The target was a DUF222 domain-containing protein from Actinomycetes.

Target sequence: MTQSLPGIDTLRTERSALVAEAEALLARSRSRPTMEHAIALYGRAEHLAREEQLRLLATLKSKTTPGALGARSWVDFVSTQLKVTHDDARLVLRDIDALGP

Starting minibinder sequence: SMSPARRRRMRETIARLFELPSEAAARGAEGDDPEYRALLSAFLREFADEPELVAEIRSVGQEIIDLIRAALRFLRRRLGR

Predicted structure:
Amino acid sequence: MTQSLPGIDTLRTERSALVAEAEALLARSRSRPTMEHAIALYGRAEHLAREEQLRLLATLKSKTTPGALGARSWVDFVSTQLKVTHDDARLVLRDIDALGP
Amino acid sequence: SMSPARRRRMRETIARLFELPSEAAARGAEGDDPEYRALLSAFLREFADEPELVAEIRSVGQEIIDLIRAALRFLRRRLGR
């Protein structure tokens, strides 16, 4: 399989840059504006990482079945692999469905 | 010195600050989320003077990113990379 999802590669690159910028800011200053800025950059990086996670999981779900992965259901698979409750796994899978095609 | 309970609350609040913008965007409330602004203001008011503040922000941030990266590598492996 190729890296044919340009949005995911862009998300990864942007995420890494945001973390690097946040770390550089915190290395230079503890002023309140700098702290607020660094916290926002980390938060945006987390957001991009979760979007990346959703897109990869959606791709996996489109190409295989839970049985092929040794799981009883997609909820079971997500709960086990991401170490979340079944309720949280259902929310993840709902978010994937909401992404649309 | 910072008690274990206070440290746990500090770290949980940092994690919450990282998550709120995504949740607000999902509700269509990005950019002007009063919950985020209130939480950030309260967080800095309580913890700005903590000597470990910067280290804890970096630690929580790196922990969250590393957990997500591990899951992403696992998913990529299942897709045949």

All structures and binding effects here were computed rather than measured, and they may be mistaken.

## Design 1: positions 19, 44 and 69

Predicted engagement of the target waned with the binder mutations Glu19→Lys/Leu44→Ala/Arg69→Leu, one in each helix. Neither this variant nor the start could be placed reliably on the target, so no contacts explained the decline. The start remained the running best.

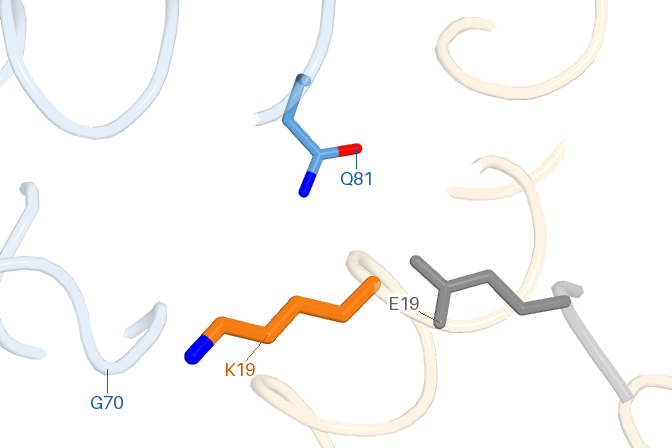
Glu19→Lys with the old binder overlaid on the new pose, showing the old side chain in gray, the new in orange, and target Gly70 and Gln81 in blue. The close-ups each come from a single predicted structure, whose polar contacts are dashed; the text follows the consensus of the predictions, so the two can differ.

## Design 2: position 62

Versus the running best, Gln62→His was predicted to bind better. The binder now took a well-defined pose, in which His62, on its third helix, packed against target Glu23 and hydrogen-bonded to it. A ring that offers both a flat surface and a hydrogen-bond donor plausibly suited this acidic partner. His62 was carried forward.

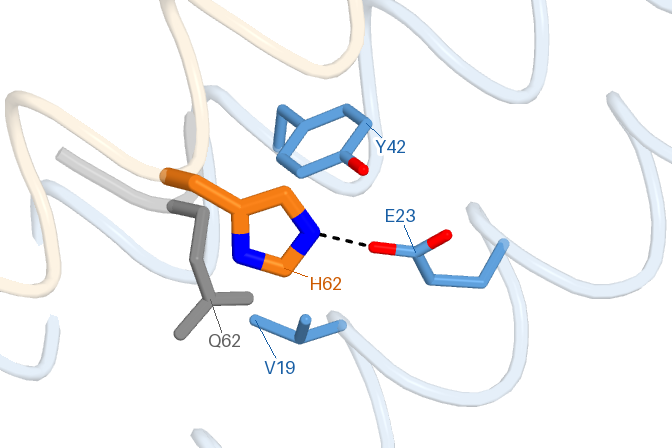
Gln62→His beside target Val19, Glu23 and Tyr42.

## Design 3: positions 21, 44 and 62

As for Pro21→Ala/Leu44→Glu/His62→Pro, the binder ended up with far worse predicted binding, and its placement became uncertain. Binder Leu44 had rested against target Arg32 and Glu36, and a glutamate there may have been repelled by the latter. Proline at 62 removed the side chain that bonded to target Glu23 and could also have distorted the helix. These effects were not separated.

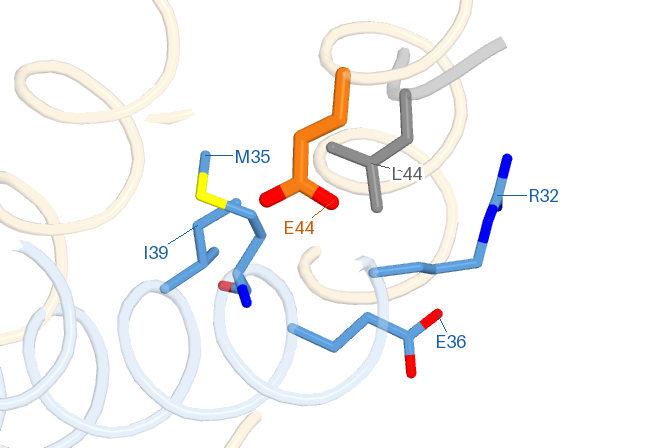
Leu44→Glu, overlaid on the earlier design's pose, with target Arg32, Met35, Glu36 and Ile39.

## Design 4: positions 19, 51 and 72

Modelled engagement by the Glu19→Asp/Pro51→Ala/Leu72→Phe variant fell sharply, leaving no dependable pose. In the running best, binder Glu19 lay near the like charge of target Glu46, loop residue Pro51 grazed target Arg30, and Leu72 sat against target Glu52 and Gln53. Aspartate kept the negative charge, alanine may have loosened the loop, and phenylalanine may have been too bulky, but none could be singled out.

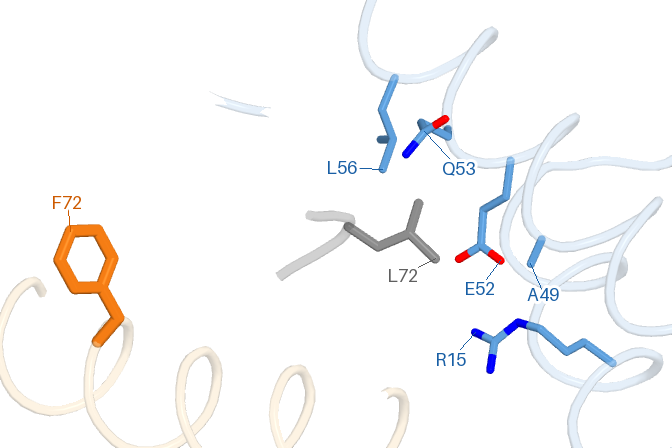
Leu72→Phe, overlaid on the earlier design's pose, with target Arg15, Ala49, Glu52, Gln53 and Leu56.

## Design 5: position 21

Versus the running best, Pro21→Ala alone was predicted to bind far better. Pro21, in the binder's first helix, had made no consistent contact, and alanine only brushed target Ile39, Ala40 and Gly43. The larger change came next door, where binder Ser22 now packed against target Gly43 and Glu46 and hydrogen-bonded to the backbone of target His47. Binder Glu19 no longer lay close to target Glu46, although the salt bridge from binder Arg58 to target Glu23 was lost.

Proline lacks the backbone NH that helices use for hydrogen bonding, so removing it probably let this helix settle against the target. Ala21 was kept. In design 3, the accompanying mutations had evidently masked its benefit.

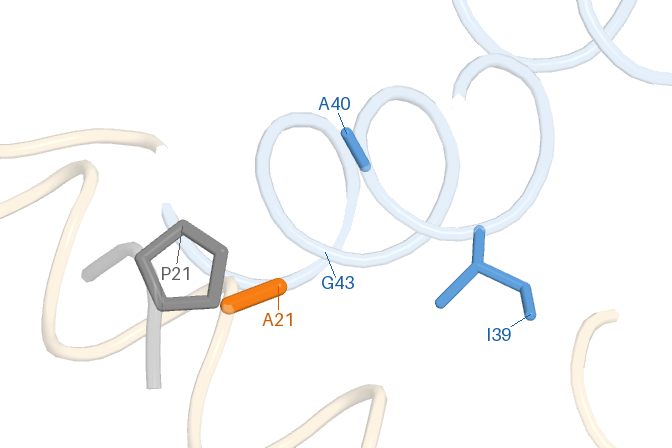
Pro21→Ala beside target Ile39, Ala40 and Gly43.

## Design 6: position 30

With Glu30→Tyr, the binder ended up binding worse in the prediction. Glu30, in a binder loop, had formed a salt bridge with target Arg44. Tyrosine still lay against that arginine, but neutral packing apparently did not make up for the charge pair. Glu30 stayed.

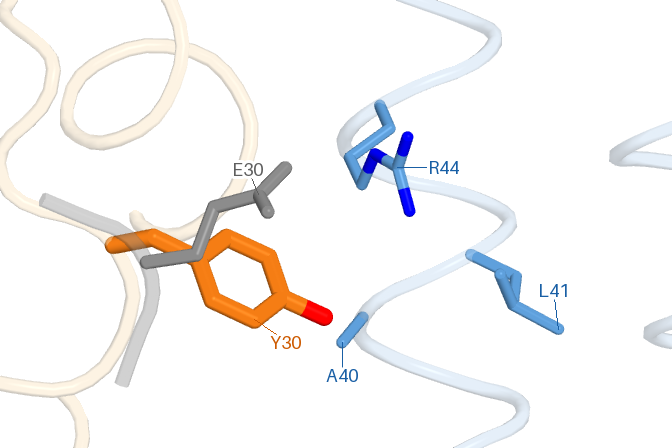
Glu30→Tyr near target Ala40, Leu41 and Arg44.

## Design 7: position 41

Predicted engagement by the Ser41→Glu variant persisted essentially unchanged. On the binder's second helix, a hydrogen bond to target Arg32 became a salt bridge. The cost of drawing a charge out of water may have offset the added attraction. The running best kept serine.

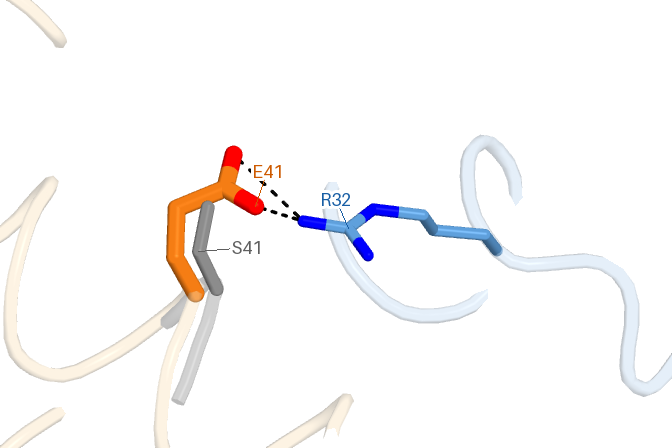
Ser41→Glu beside target Arg32.

## Design 8: position 81

Versus the running best, Arg81→Leu was expected to bind about equally well. The binder's last residue exchanged glancing contact with target Leu56 and Thr59 for packing against target Leu5. Chain ends are often mobile, which may explain why this hydrophobic contact added little. The mutation was not retained.

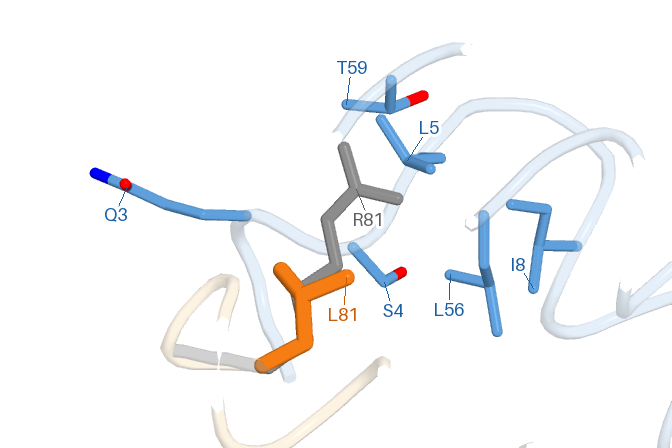
Arg81→Leu with target Gln3, Ser4, Leu5, Ile8, Leu56 and Thr59.

## Design 9: position 53

As for Leu53→Trp, computed binding ended up far worse. Leu53, early in the binder's third helix, had packed against target Met35. Tryptophan also reached target Arg30 and Ser31, while binder Phe43 gained packing with target Met35, and binder His62 with target Glu23.

However, binder Ser41 lost its hydrogen bond to target Arg32, and binder Ala25 and Arg69 came away from target Arg44 and Arg15, respectively. Such scattered losses suggested that the large ring had shifted the whole binder.

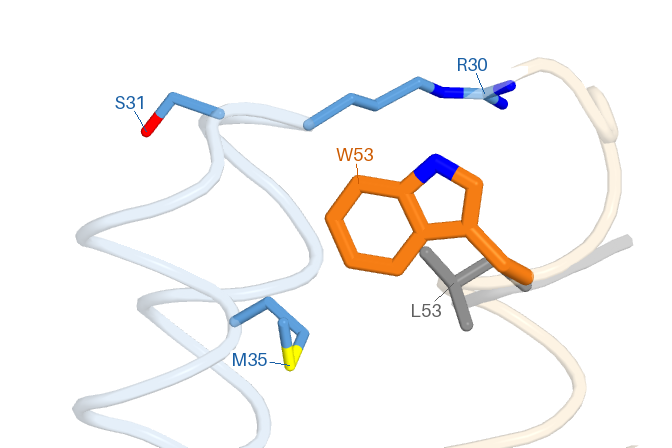
Leu53→Trp beside target Arg30, Ser31 and Met35.

## Design 10: positions 26, 44 and 81

Engagement by the Ala26→Leu/Leu44→Val/Arg81→Lys variant was predicted to drop steeply. Binder position 26 still met target His47, and Lys81 found no lasting partner. Val44 kept target Met35 but no longer reached Arg32, and the backbone hydrogen bond from binder Ala48 to target Arg30 disappeared. Valine, shorter than leucine and less suited to helices, may have weakened this patch, though the other mutations could also have contributed.

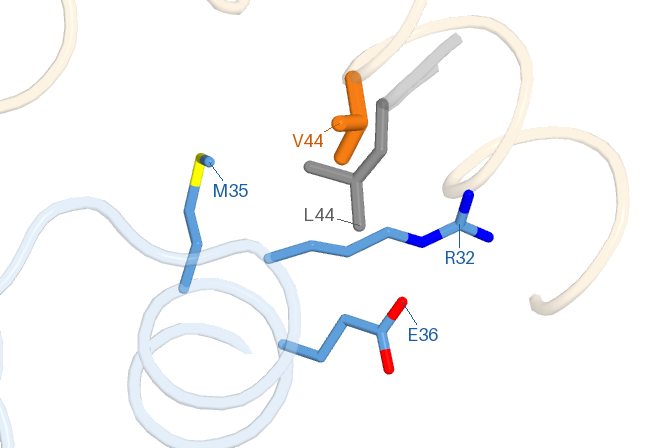
Leu44→Val near target Arg32, Met35 and Glu36.

## Design 11: position 68

Versus the running best, Ile68→Val was modelled as binding worse. On the binder's third helix, isoleucine had packed against target Ala49 and Arg50, whereas valine met Ala49 and Gln53. Neighbouring binder Arg69 also lost its packing with target Arg15. The extra reach of isoleucine seemed to matter, and it stayed.

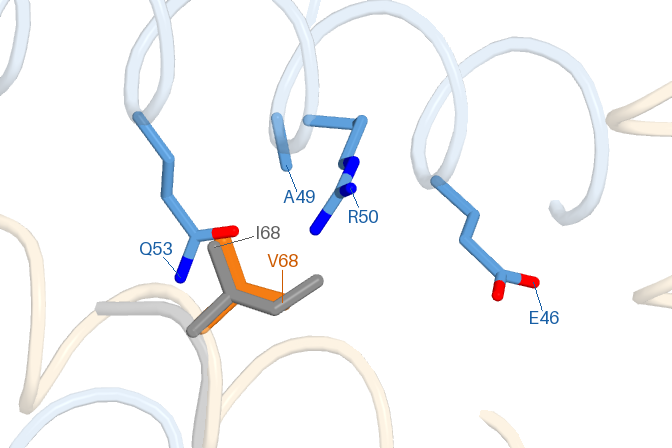
Ile68→Val with target Glu46, Ala49, Arg50 and Gln53.

## Design 12: positions 18, 41 and 44

With Phe18→Leu/Ser41→Glu/Leu44→His, the binder ended up with better predicted binding. Leu18 covered target Ile39 and Tyr42 as phenylalanine had, and Glu41 formed a salt bridge with target Arg32. His44 gave up leucine's contact with target Met35, but packed against target Arg32 and Glu36 and hydrogen-bonded to the latter. Elsewhere, binder His62 gained packing with target Glu23 and Tyr42, while binder Leu72 lost target Leu56.

Ser41→Glu had been neutral alone, and histidine's polar ring plausibly suited its charged neighbours, but the gain could not be assigned to one mutation. All three passed into the new running best.

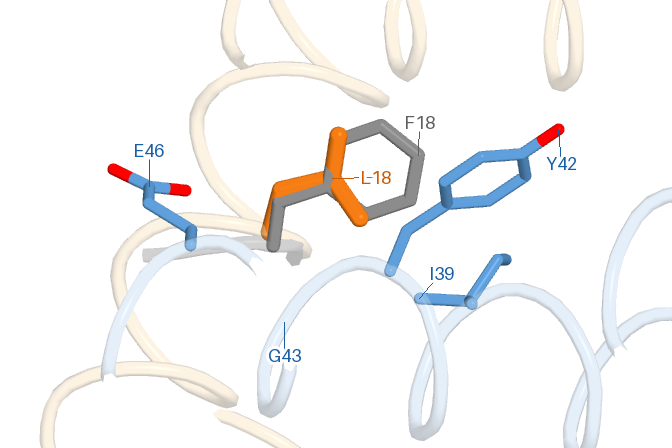
Phe18→Leu beside target Ile39, Tyr42, Gly43 and Glu46.

## Design 13: position 81

Computed engagement held about steady when Arg81→Leu was made in this new background. Leucine again lay against target Leu5, this time replacing faint contacts with target Ile8 and Leu56. The repeat suggested that the binder's terminus contributed little, and Arg81 remained.

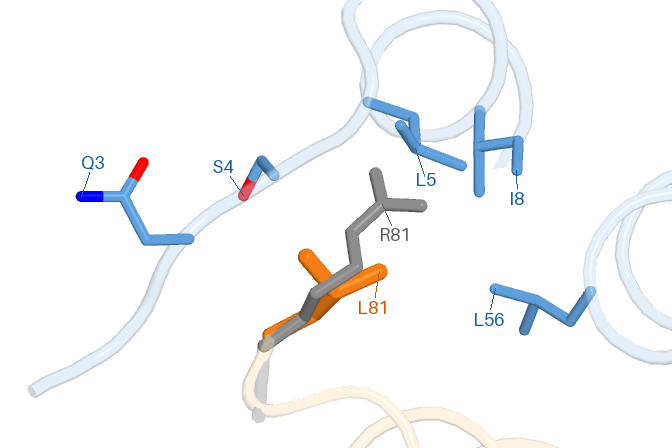
Arg81→Leu with target Gln3, Ser4, Leu5, Ile8 and Leu56.

## Design 14: position 44

Versus the running best, His44→Glu was predicted to bind far worse, and no reliable pose remained. The mutation removed the ring that had lain against target Arg32 and hydrogen-bonded to target Glu36. Repulsion from Glu36 probably outweighed any attraction to Arg32. Unlike design 3, this variant isolated the cost of glutamate here.

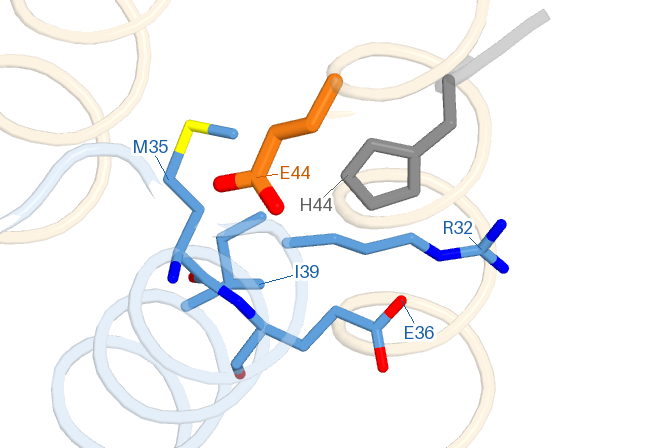
His44→Glu, overlaid on the earlier design's pose, with target Arg32, Met35, Glu36 and Ile39.

## Design 15: positions 21, 44 and 54

As for Ala21→Leu/His44→Lys/Val54→Met, expected binding ended up far worse, and the binder could not be positioned with confidence. Leu21 may have crowded target Ile39, Ala40 and Gly43. Lys44 could have paired with target Glu36 but risked repulsion from target Arg32. Met54 may have overfilled the space valine had occupied against target Leu26, Arg30 and Met35. Any of these could have accounted for the loss.

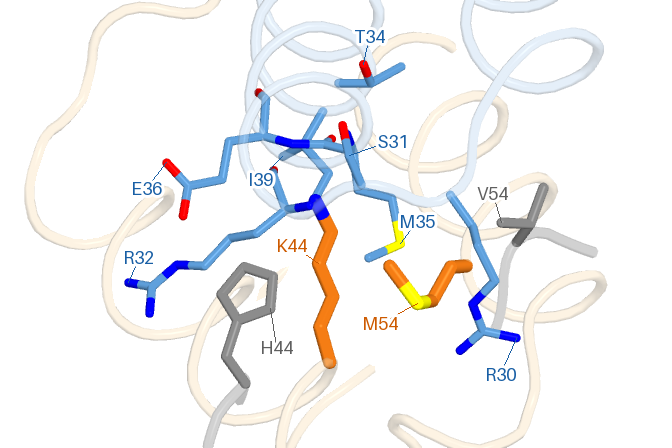
Val54→Met and His44→Lys, overlaid on the earlier design's pose, with target Arg30, Ser31, Arg32, Thr34, Met35, Glu36 and Ile39.

## Design 16: position 76

Predicted engagement by the Arg76→Glu variant stayed about the same. Arg76, on the binder's third helix, had formed a salt bridge with target Glu52 while lying near the like charge of target Arg12. Glutamate paired with Arg12 instead and kept the packing against target Leu56, and binder Ile68 gained a backbone hydrogen bond to target Gln53. Exchanging one charged partner for another seemed an even trade, and the mutation was not kept.

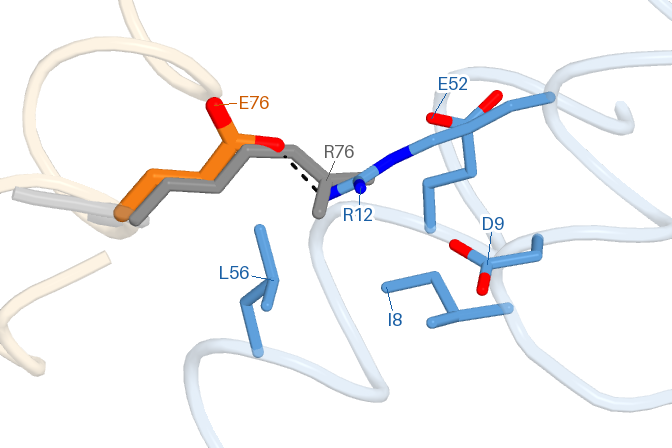
Arg76→Glu with target Ile8, Asp9, Arg12, Glu52 and Leu56.

## The overall best and what the predictions favored

Design 12 ranked highest, with far better predicted binding than the start, from which it differed by Phe18→Leu/Pro21→Ala/Ser41→Glu/Leu44→His/Gln62→His.

Final sequence: SMSPARRRRMRETIARLLELASEAAARGAEGDDPEYRALLEAFHREFADEPELVAEIRSVGHEIIDLIRAALRFLRRRLGR

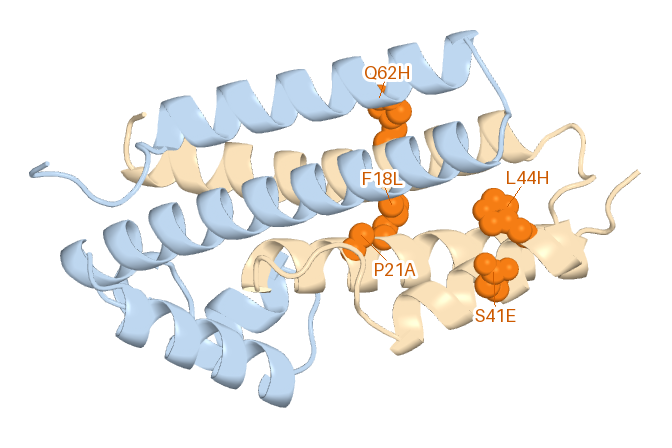
The whole final complex, with the target in pale blue, the binder in pale orange and the side chains that differ from the start as orange spheres.

Much of the modelled interface was carried by hydrophobic binder side chains. Leu17 and Leu18 met target Ile39, and Leu53, Val54 and Ile57 gathered around target Met35. Binder Ile64, Ile65, Ile68 and Leu72 followed the target helix from Ala45 to Gln53, while binder Phe74, Leu75 and Leu79 covered the patch around target Leu56 and Phe77. Size mattered in both directions, with leucine favored over tryptophan at 53 and isoleucine over valine at 68.

Around this packing, the predictions favored a small, helix-forming alanine at binder position 21, histidine at 62 facing target Glu23, and glutamate at 30 facing target Arg44. Histidine at 44, against target Arg32 and Glu36, belonged to the best combination, though its advantage over leucine was never isolated. Binder positions 41, 76 and 81 tolerated the substitutions tried. The clearest things to avoid were proline at 21, glutamate at 44 and tryptophan at 53, followed by shortening Ile68 or giving up the charge at 30.